# Mutations in a nanobody against a DUF721 domain-containing protein

## Sequences and site

Target, a DUF721 domain-containing protein from Flavobacteriales: MKKRTAKEEKLSDVVNDFIDQSGLRKKYREQEILLNFKEIMGPFLMKKVQKSYVRNQKLYLKLSSAAFKQELHMQKTNLLLQLNTKIEHKYLIDLILI

Starting nanobody (VHH): QVQLQESGGGLVQPGGSLRLSCAASGFDFDGYALNWVRQAPGEGREWVSSISEIGGFTSYADSVKGRFTIARDNVKNTLYLLMDSLKSDDTAVYYCARGPGFFLRDIETFDSWGQGTQVTVSS

Structure prediction before any mutation:
Amino acid sequence: MKKRTAKEEKLSDVVNDFIDQSGLRKKYREQEILLNFKEIMGPFLMKKVQKSYVRNQKLYLKLSSAAFKQELHMQKTNLLLQLNTKIEHKYLIDLILI
Amino acid sequence: QVQLQESGGGLVQPGGSLRLSCAASGFDFDGYALNWVRQAPGEGREWVSSISEIGGFTSYADSVKGRFTIARDNVKNTLYLLMDSLKSDDTAVYYCARGPGFFLRDIETFDSWGQGTQVTVSS
């Protein structure tokens, strides 16, 4: 049960709550994507991932293995589907291999 | 010593169901992806399904998708395969196997195998 009372909120508090919620949701979603990617790859393949981040609804990966890069390229659609399905939101639109 | 022991196989009619179990010991169970592989008489081994280390991701061969469900219980160190709508083509010895990661589903990379349990689907 929440401790918070049903008080009137000041306009500045409402605006701040909206901004925080929107920023937190996006940050949470992107963190979840990166954690889920790590689980899909597993420890052996993660050693070959030099850099991973989400920007503009795209997952960017820098890989140290040409064979791994080729395999991920071949399975790009399946990977994006699994990641988007797991977060229950069609957020990722592309995978970029740098 | 790594040990994997399958159970739950048997004889079933087409359209029937079975639940396979794989009891694991001798390794850190929740640190590994796990797999079901089957081998029909006179054929090579066929990958059936995989589950990630903590169970967040699953995958299935097209031949079993929608009919089979893989699951794991990391408290009991047990892997499951729930098989529904069984067909005669599903007749095989079913093995559980430990793999290096969920994305790596190449059978040659699997380093530990159970003894197998026979599933026979016949009318």
């Amino acid at each position: 049960m929440k401790k918070r009372t049903a008080k009137e909120e000041k306009l500045s508090d409402v605006v701040n709550d909206f901004i925080d919620q929107s920023g937190l949701r996006k940050k949470y979603r992107e963190q979840e994507i990166l954690l889920n990617f790590k689980e899909i790859m597993g420890p052996f393949l993660m050693k070959k991932v030099q850099k991973s981040y989400v920007r503009n609804q795209k997952l960017y990966l820098k890989l140290s293995s040409a064979a791994f890069k080729q395999e991920l390229h071949m399975q790009k659609t399946n990977l994006l589907l699994q990641l988007n399905t797991k977060i229950e939101h069609k957020y990722l639109i592309d995978l970029i291999l740098i | 010593q790594v040990q994997l022991q399958e159970s739950g196989g048997g004889l079933v009619q087409p359209g029937g169901s079975l639940r396979l179990s794989c009891a694991a010991s001798g390794f850190d169970f929740d640190g590994y992806a796990l797999n079901w592989v089957r081998q029909a008489p006179g054929e090579g081994r066929e990958w059936v399904s995989s589950i990630s280390e903590i169970g967040g991701f699953t995958s299935y061969a097209d031949s079993v998708k929608g009919r089979f469900t893989i699951a794991r219980d990391n408290v009991k160190n047990t892997l499951y395969l729930l098989m529904d709508s069984l067909k005669s083509d599903d007749t095989a010895v079913y093995y559980c196997a430990r793999g290096p990661g969920f994305f790596l589903r190449d059978i040659e990379t699997f380093d530990s195998w159970g003894q197998g349990t026979q599933v026979t689907v016949s009318s």

Residues are numbered sequentially along each chain, not by an antibody scheme. All structures and outcomes here are computed predictions, untested by experiment.

The site is mostly helical. In the binder's CDR2, S52 hydrogen-bonds to target E39, the G56 backbone bonds to target E39 and K86, and I54 and F57 add packing. In CDR3, P100, F102, F103 and L104 meet a largely hydrophobic target surface that includes I40, M41, F44 and L45. Each step mutates the best binder so far, the incumbent, and is judged against it.

## Step 1: S52T

Binder S52 rests against target E39 and hydrogen-bonds to it. The S52T variant is predicted to bind less avidly than the incumbent and has no reliable pose. Threonine keeps the hydroxyl, so its extra methyl group may crowd the contact.

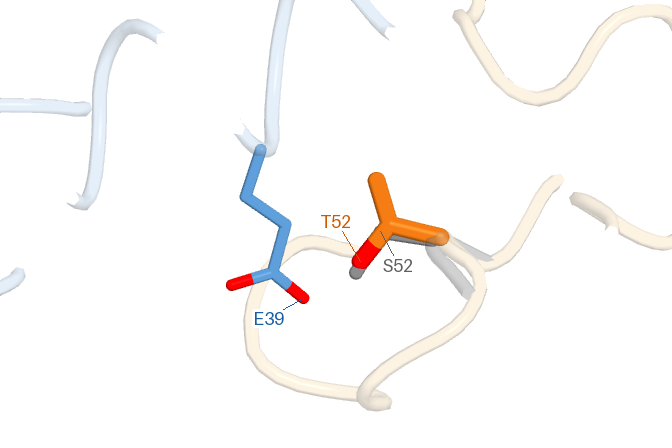
S52T is overlaid on the incumbent's pose, with the old side chain gray, the new one orange and target E39 blue. In every panel, a dashed line is a polar contact in that particular model; the discussion ignores those that don't recur across predictions.

## Step 2: F57G

Binder F57 lies across target N36, E39, I40, Q82 and K86. Carrying F57G, the binder is impaired in predicted binding. Its placement is uncertain, plausibly because glycine removes a ring that bridges separate helical segments of the target.

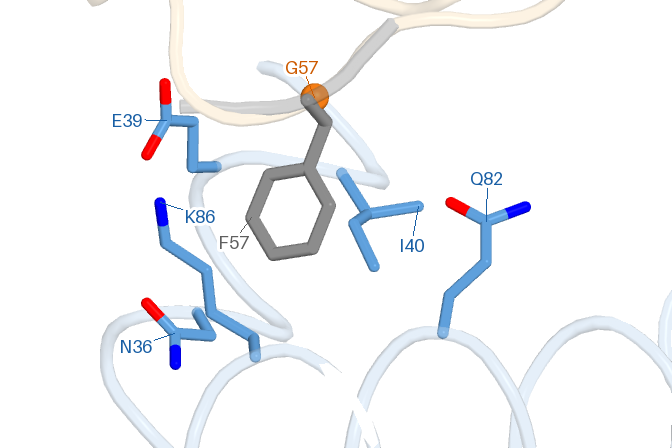
F57G is overlaid on the incumbent's pose with target N36, E39, I40, Q82 and K86.

## Step 3: S52Y

Tyrosine replaces the serine that bonds to target E39. Grafting S52Y onto the incumbent loosens its modelled grip. No dependable pose emerges; the ring probably carries the hydroxyl too far out to reproduce serine's bond.

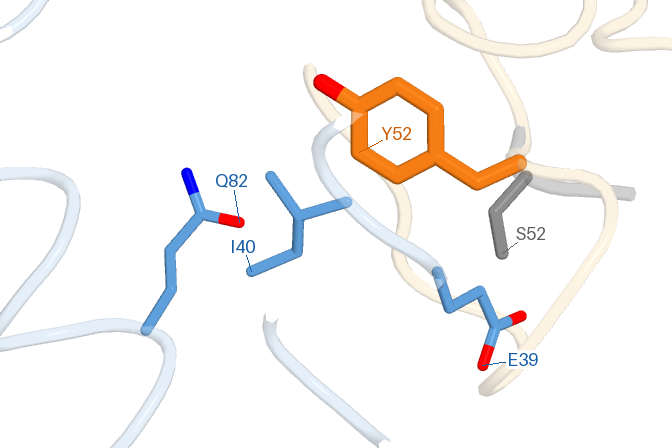
S52Y is overlaid on the incumbent's pose with target E39, I40 and Q82.

## Step 4: F103M

Binder F103 forms a backbone-to-backbone hydrogen bond with target I40 and packs against I40, M41, L45, E71, L72 and Q75. With F103M applied, predicted binding is reduced. The new contacts are unresolved, but the result suggests that a flexible hydrophobic chain cannot stand in for the broad, rigid ring.

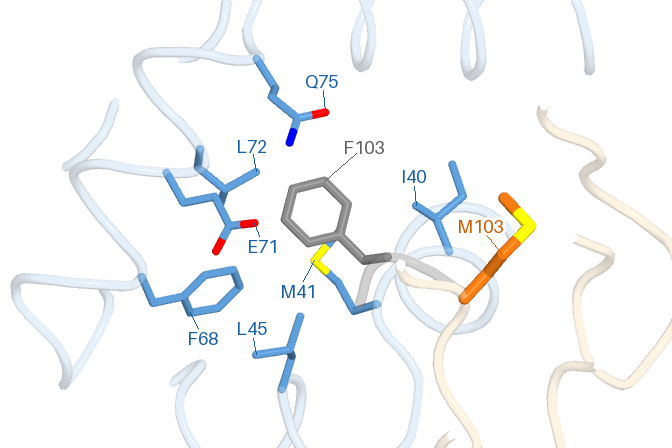
F103M is overlaid on the incumbent's pose near target I40, M41, L45 and L72.

## Step 5: F103T

Threonine replaces the same ring, which covers target I40, M41 and L72. Introducing F103T gives a decline in computed binding. The variant cannot be placed with confidence, and threonine is probably too short and polar for this patch.

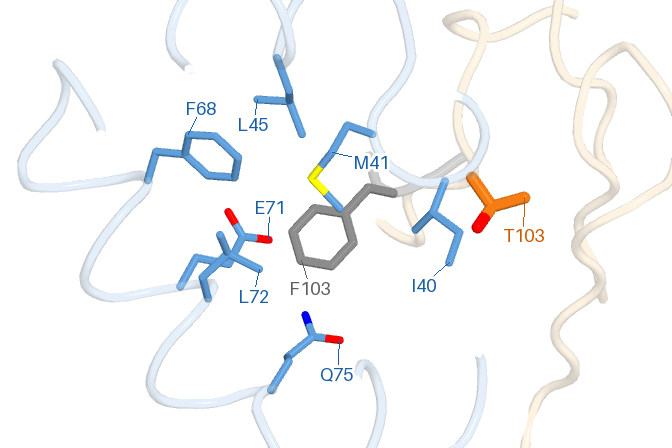
F103T is overlaid on the incumbent's pose near target I40, M41, L45 and L72.

## Step 6: S52D

Aspartate replaces binder S52, a hydrogen-bond partner of target E39. If we introduce S52D, we see looser predicted binding. The pose is uncertain. A carboxylate cannot donate serine's hydrogen bond and may also repel the glutamate.

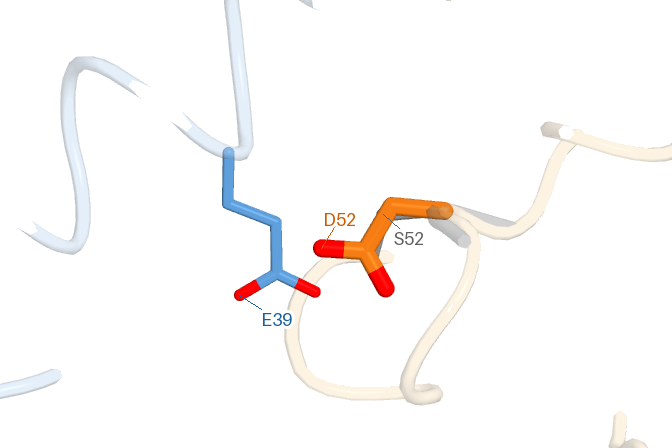
S52D is overlaid on the incumbent's pose with target E39.

## Step 7: F57N

An amide replaces the binder ring that reaches from target N36 and I40 to Q82 and K86. The F57N variant is expected to bind less avidly than the incumbent. It lacks a clear pose; like glycine, asparagine probably offers too little packing surface.

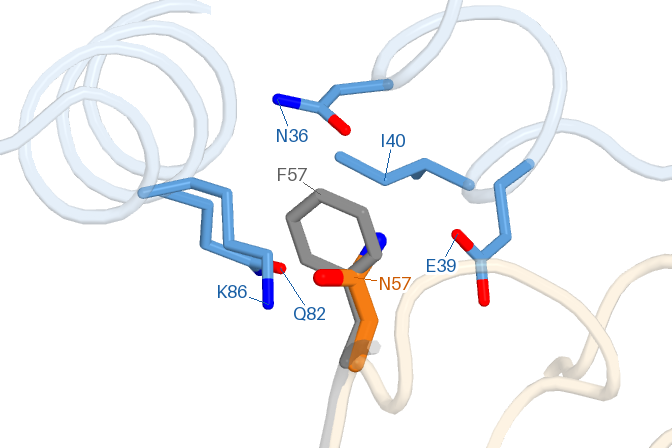
F57N is overlaid on the incumbent's pose with target N36, E39, I40, Q82 and K86.

## Step 8: G55H

Binder G55, in CDR2, only grazes target E39. With G55H, the binder's computed binding is impaired. No trustworthy contacts are available to explain this, though the loop may need a backbone shape that glycine adopts most easily.

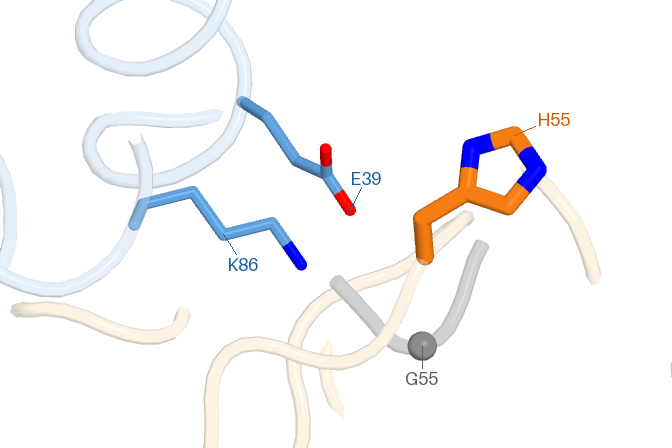
G55H is shown with target E39 and K86.

## Step 9: S52R

S52R exchanges the hydroxyl bonded to target E39 for a long, positively charged side chain. The mutation weakens the incumbent's predicted grip and leaves the pose unsettled. Arginine could in principle pair with glutamate, so its bulk seems to outweigh any benefit of charge. The starting design remains the incumbent.

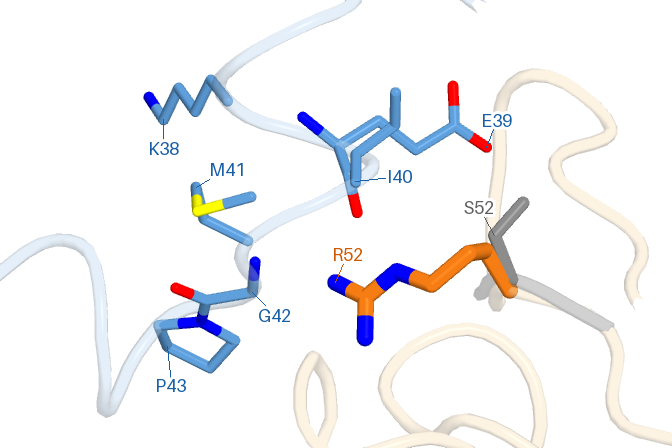
S52R is overlaid on the incumbent's pose with target K38 through P43.

## Step 10: I54Y

Binder I54 leans against target E39. With I54Y applied, predicted binding is greatly enhanced, and the variant becomes the incumbent.

Y54 keeps the packing and adds a backbone hydrogen bond to E39. Its binder neighbours also engage that glutamate, E53 by packing and G55 through a backbone hydrogen bond. Because the new bonds involve the main chain, tyrosine may act by settling CDR2 into a shape that cradles the carboxylate, a good acceptor for backbone amides.

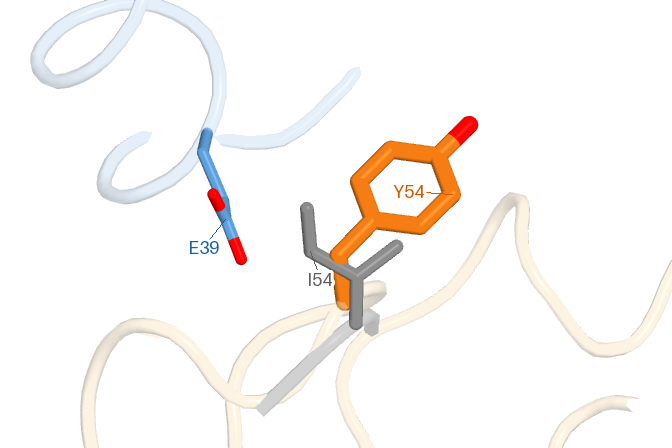
I54Y is shown with target E39.

## Step 11: F103Q

In the Y54 incumbent, F103 still bonds to the backbone of target I40 and contacts the surface around M41, L45 and L72. Introducing F103Q brings a steep decline in predicted binding, with no reliable pose. Glutamine could make the same backbone bond, which points to lost ring packing as the cause.

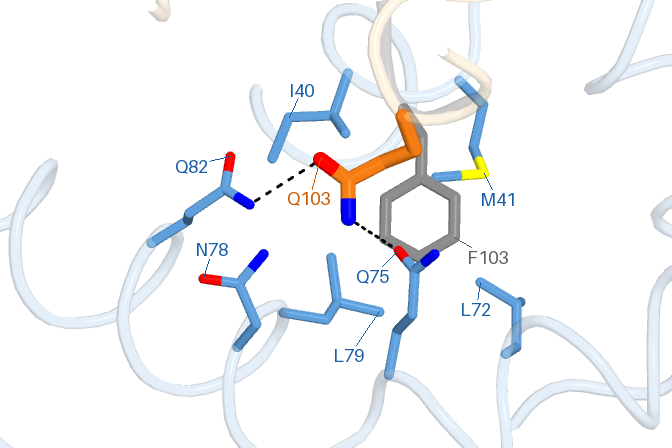
F103Q is shown near target I40, M41, L72 and L79.

## Step 12: S52K

Lysine replaces binder S52, which retains its bond to target E39. If we introduce S52K, we see much looser modelled binding. The complex is poorly defined; as with arginine, a long side chain probably does not fit where the loop closes around E39.

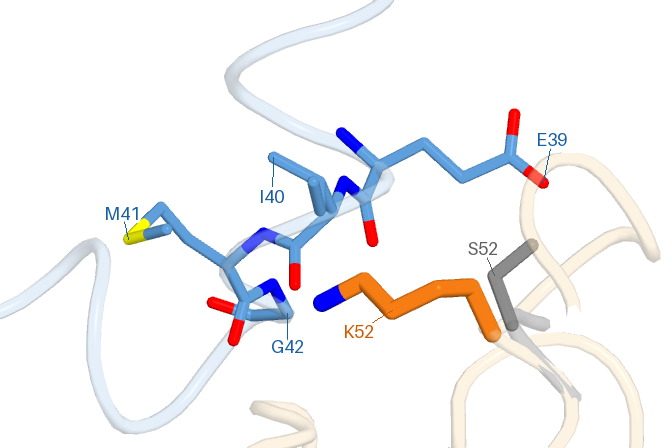
S52K is overlaid on the incumbent's pose with target E39 through G42.

## Step 13: G31D

Binder G31, in CDR1, makes only glancing contact with target P43. The G31D variant is predicted to bind more avidly than the incumbent and replaces it, carrying I54Y forward.

D31 just brushes target P43 and F44, while binder P100 loses its packing against F44. These contacts do not explain the gain.

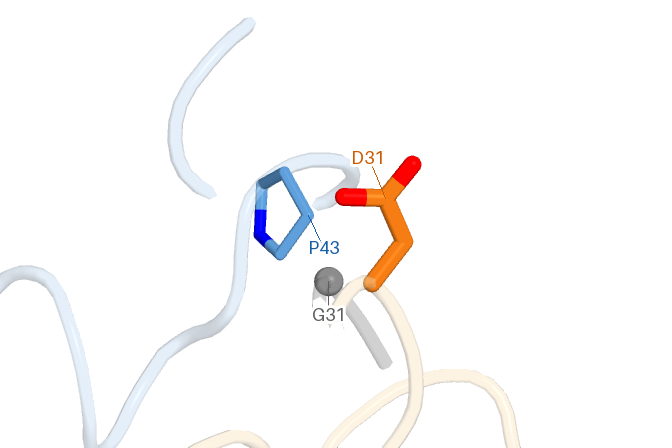
G31D is shown with target P43.

## Step 14: F57S

Binder F57 continues to span target N36, E39, I40, Q82 and K86. Carrying F57S, the binder is severely impaired in predicted binding and cannot be placed reliably. Serine joins glycine and asparagine in suggesting that this position needs a large nonpolar surface.

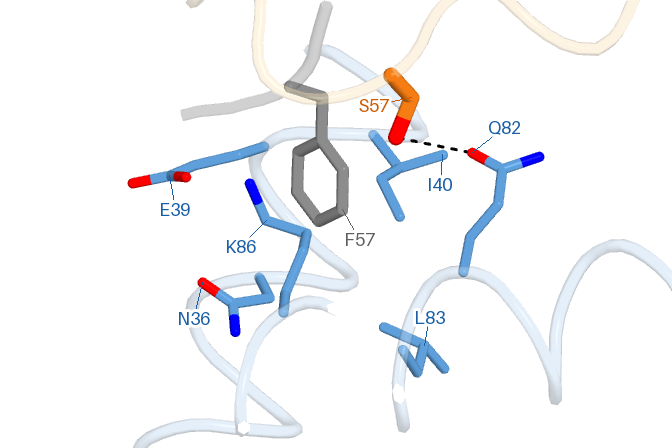
F57S is shown near target N36, E39, I40, Q82 and K86.

## Step 15: F103E

Binder F103 now sits against target I40, M41, L72, Q75, N78 and L79, with its backbone bond to I40 intact. Grafting F103E onto the incumbent sharply loosens its computed grip. The pose is unresolved. Glutamate removes the ring and would presumably bury a charge among hydrophobic side chains.

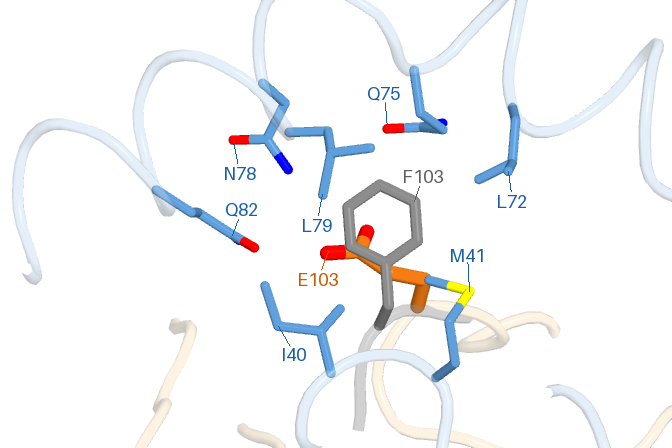
F103E is shown near target I40, M41, L72 and L79.

## Step 16: L104Y

Binder L104 contacts target L45, F68 and E71. With L104Y applied, predicted binding is roughly maintained, and the incumbent keeps leucine. Y104 retains L45 and E71 but loses F68, while binder D31 gains packing against target F44. The changes may offset each other.

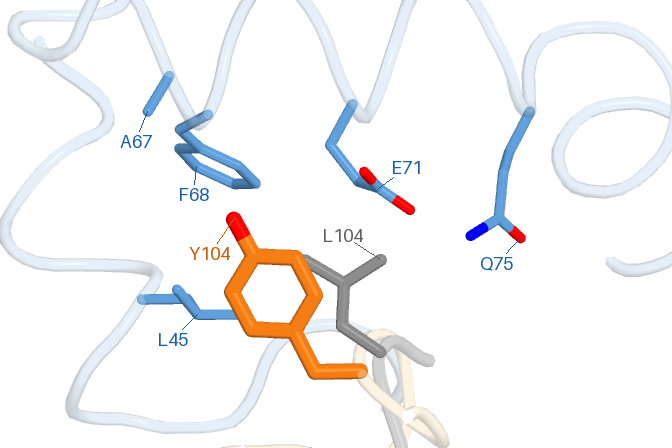
L104Y is shown near target L45, F68 and E71.

## Step 17: G55K

Binder G55 now hydrogen-bonds through its backbone to target E39. Introducing G55K produces a large drop in expected binding, and no clear pose results. As with histidine, adding a side chain may distort or crowd the turn, even though lysine's charge complements E39.

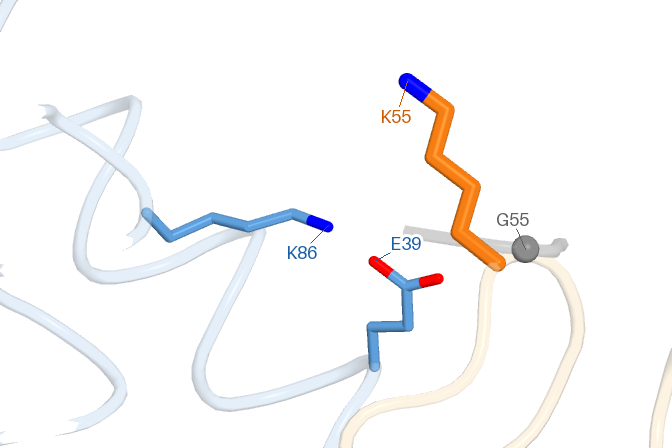
G55K is shown with target E39 and K86.

## Step 18: E53H

Binder E53 lies against target E39. If we introduce E53H, predicted binding holds about steady, and the mutation is not carried forward.

H53 contacts target E39 and P43, and binder D31 gains packing against target F44. However, binder Y54 and F57 lose their packing against target E39 and Q82, respectively. Removing an acid next to E39 appears to redistribute contacts without a net benefit.

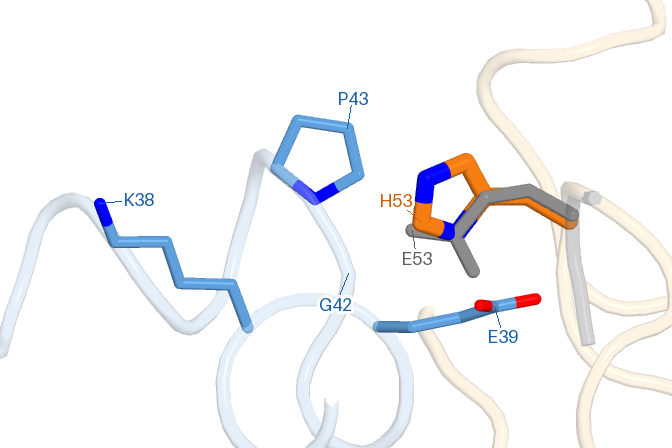
E53H is shown with target K38, E39, G42 and P43.

## Final design: G31D and I54Y

The best design of the series is: QVQLQESGGGLVQPGGSLRLSCAASGFDFDDYALNWVRQAPGEGREWVSSISEYGGFTSYADSVKGRFTIARDNVKNTLYLLMDSLKSDDTAVYYCARGPGFFLRDIETFDSWGQGTQVTVSS

It differs from the start by G31D and I54Y and is predicted to bind far better, with moderate confidence in the modelled interface.

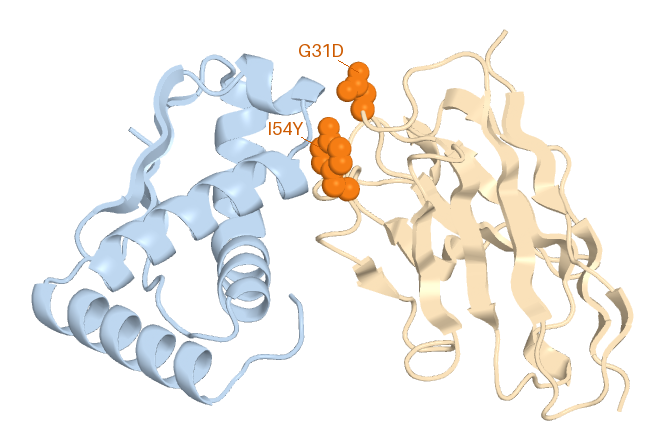
The final complex is shown with the target pale blue, the binder pale orange, and the G31D and I54Y side chains as orange spheres.

## What the predictions favor

The predictions favor a CDR2 that surrounds target E39 with hydrogen bonds, from serine at binder position 52 and from the backbone of positions 54 to 56. Tyrosine is strongly preferred to isoleucine at 54. They also favor phenylalanine at 57, spanning target N36, I40, Q82 and K86, and at 103, covering target I40, M41, L72 and L79.

Around this core, binder Y32 and F102 contact target F44 and I40, respectively, though neither is tested by mutation. Aspartate is preferred to glycine at binder position 31 for reasons that remain unclear. Position 53 accepts glutamate or histidine, and 104 accepts leucine or tyrosine.

The predictions argue against enlarging binder S52, adding bulk at G55, shrinking F57, or replacing the F103 ring with a flexible, polar or charged side chain. At 52 and 55, they favor small residues that fit closely around target E39 over larger ones that complement its charge.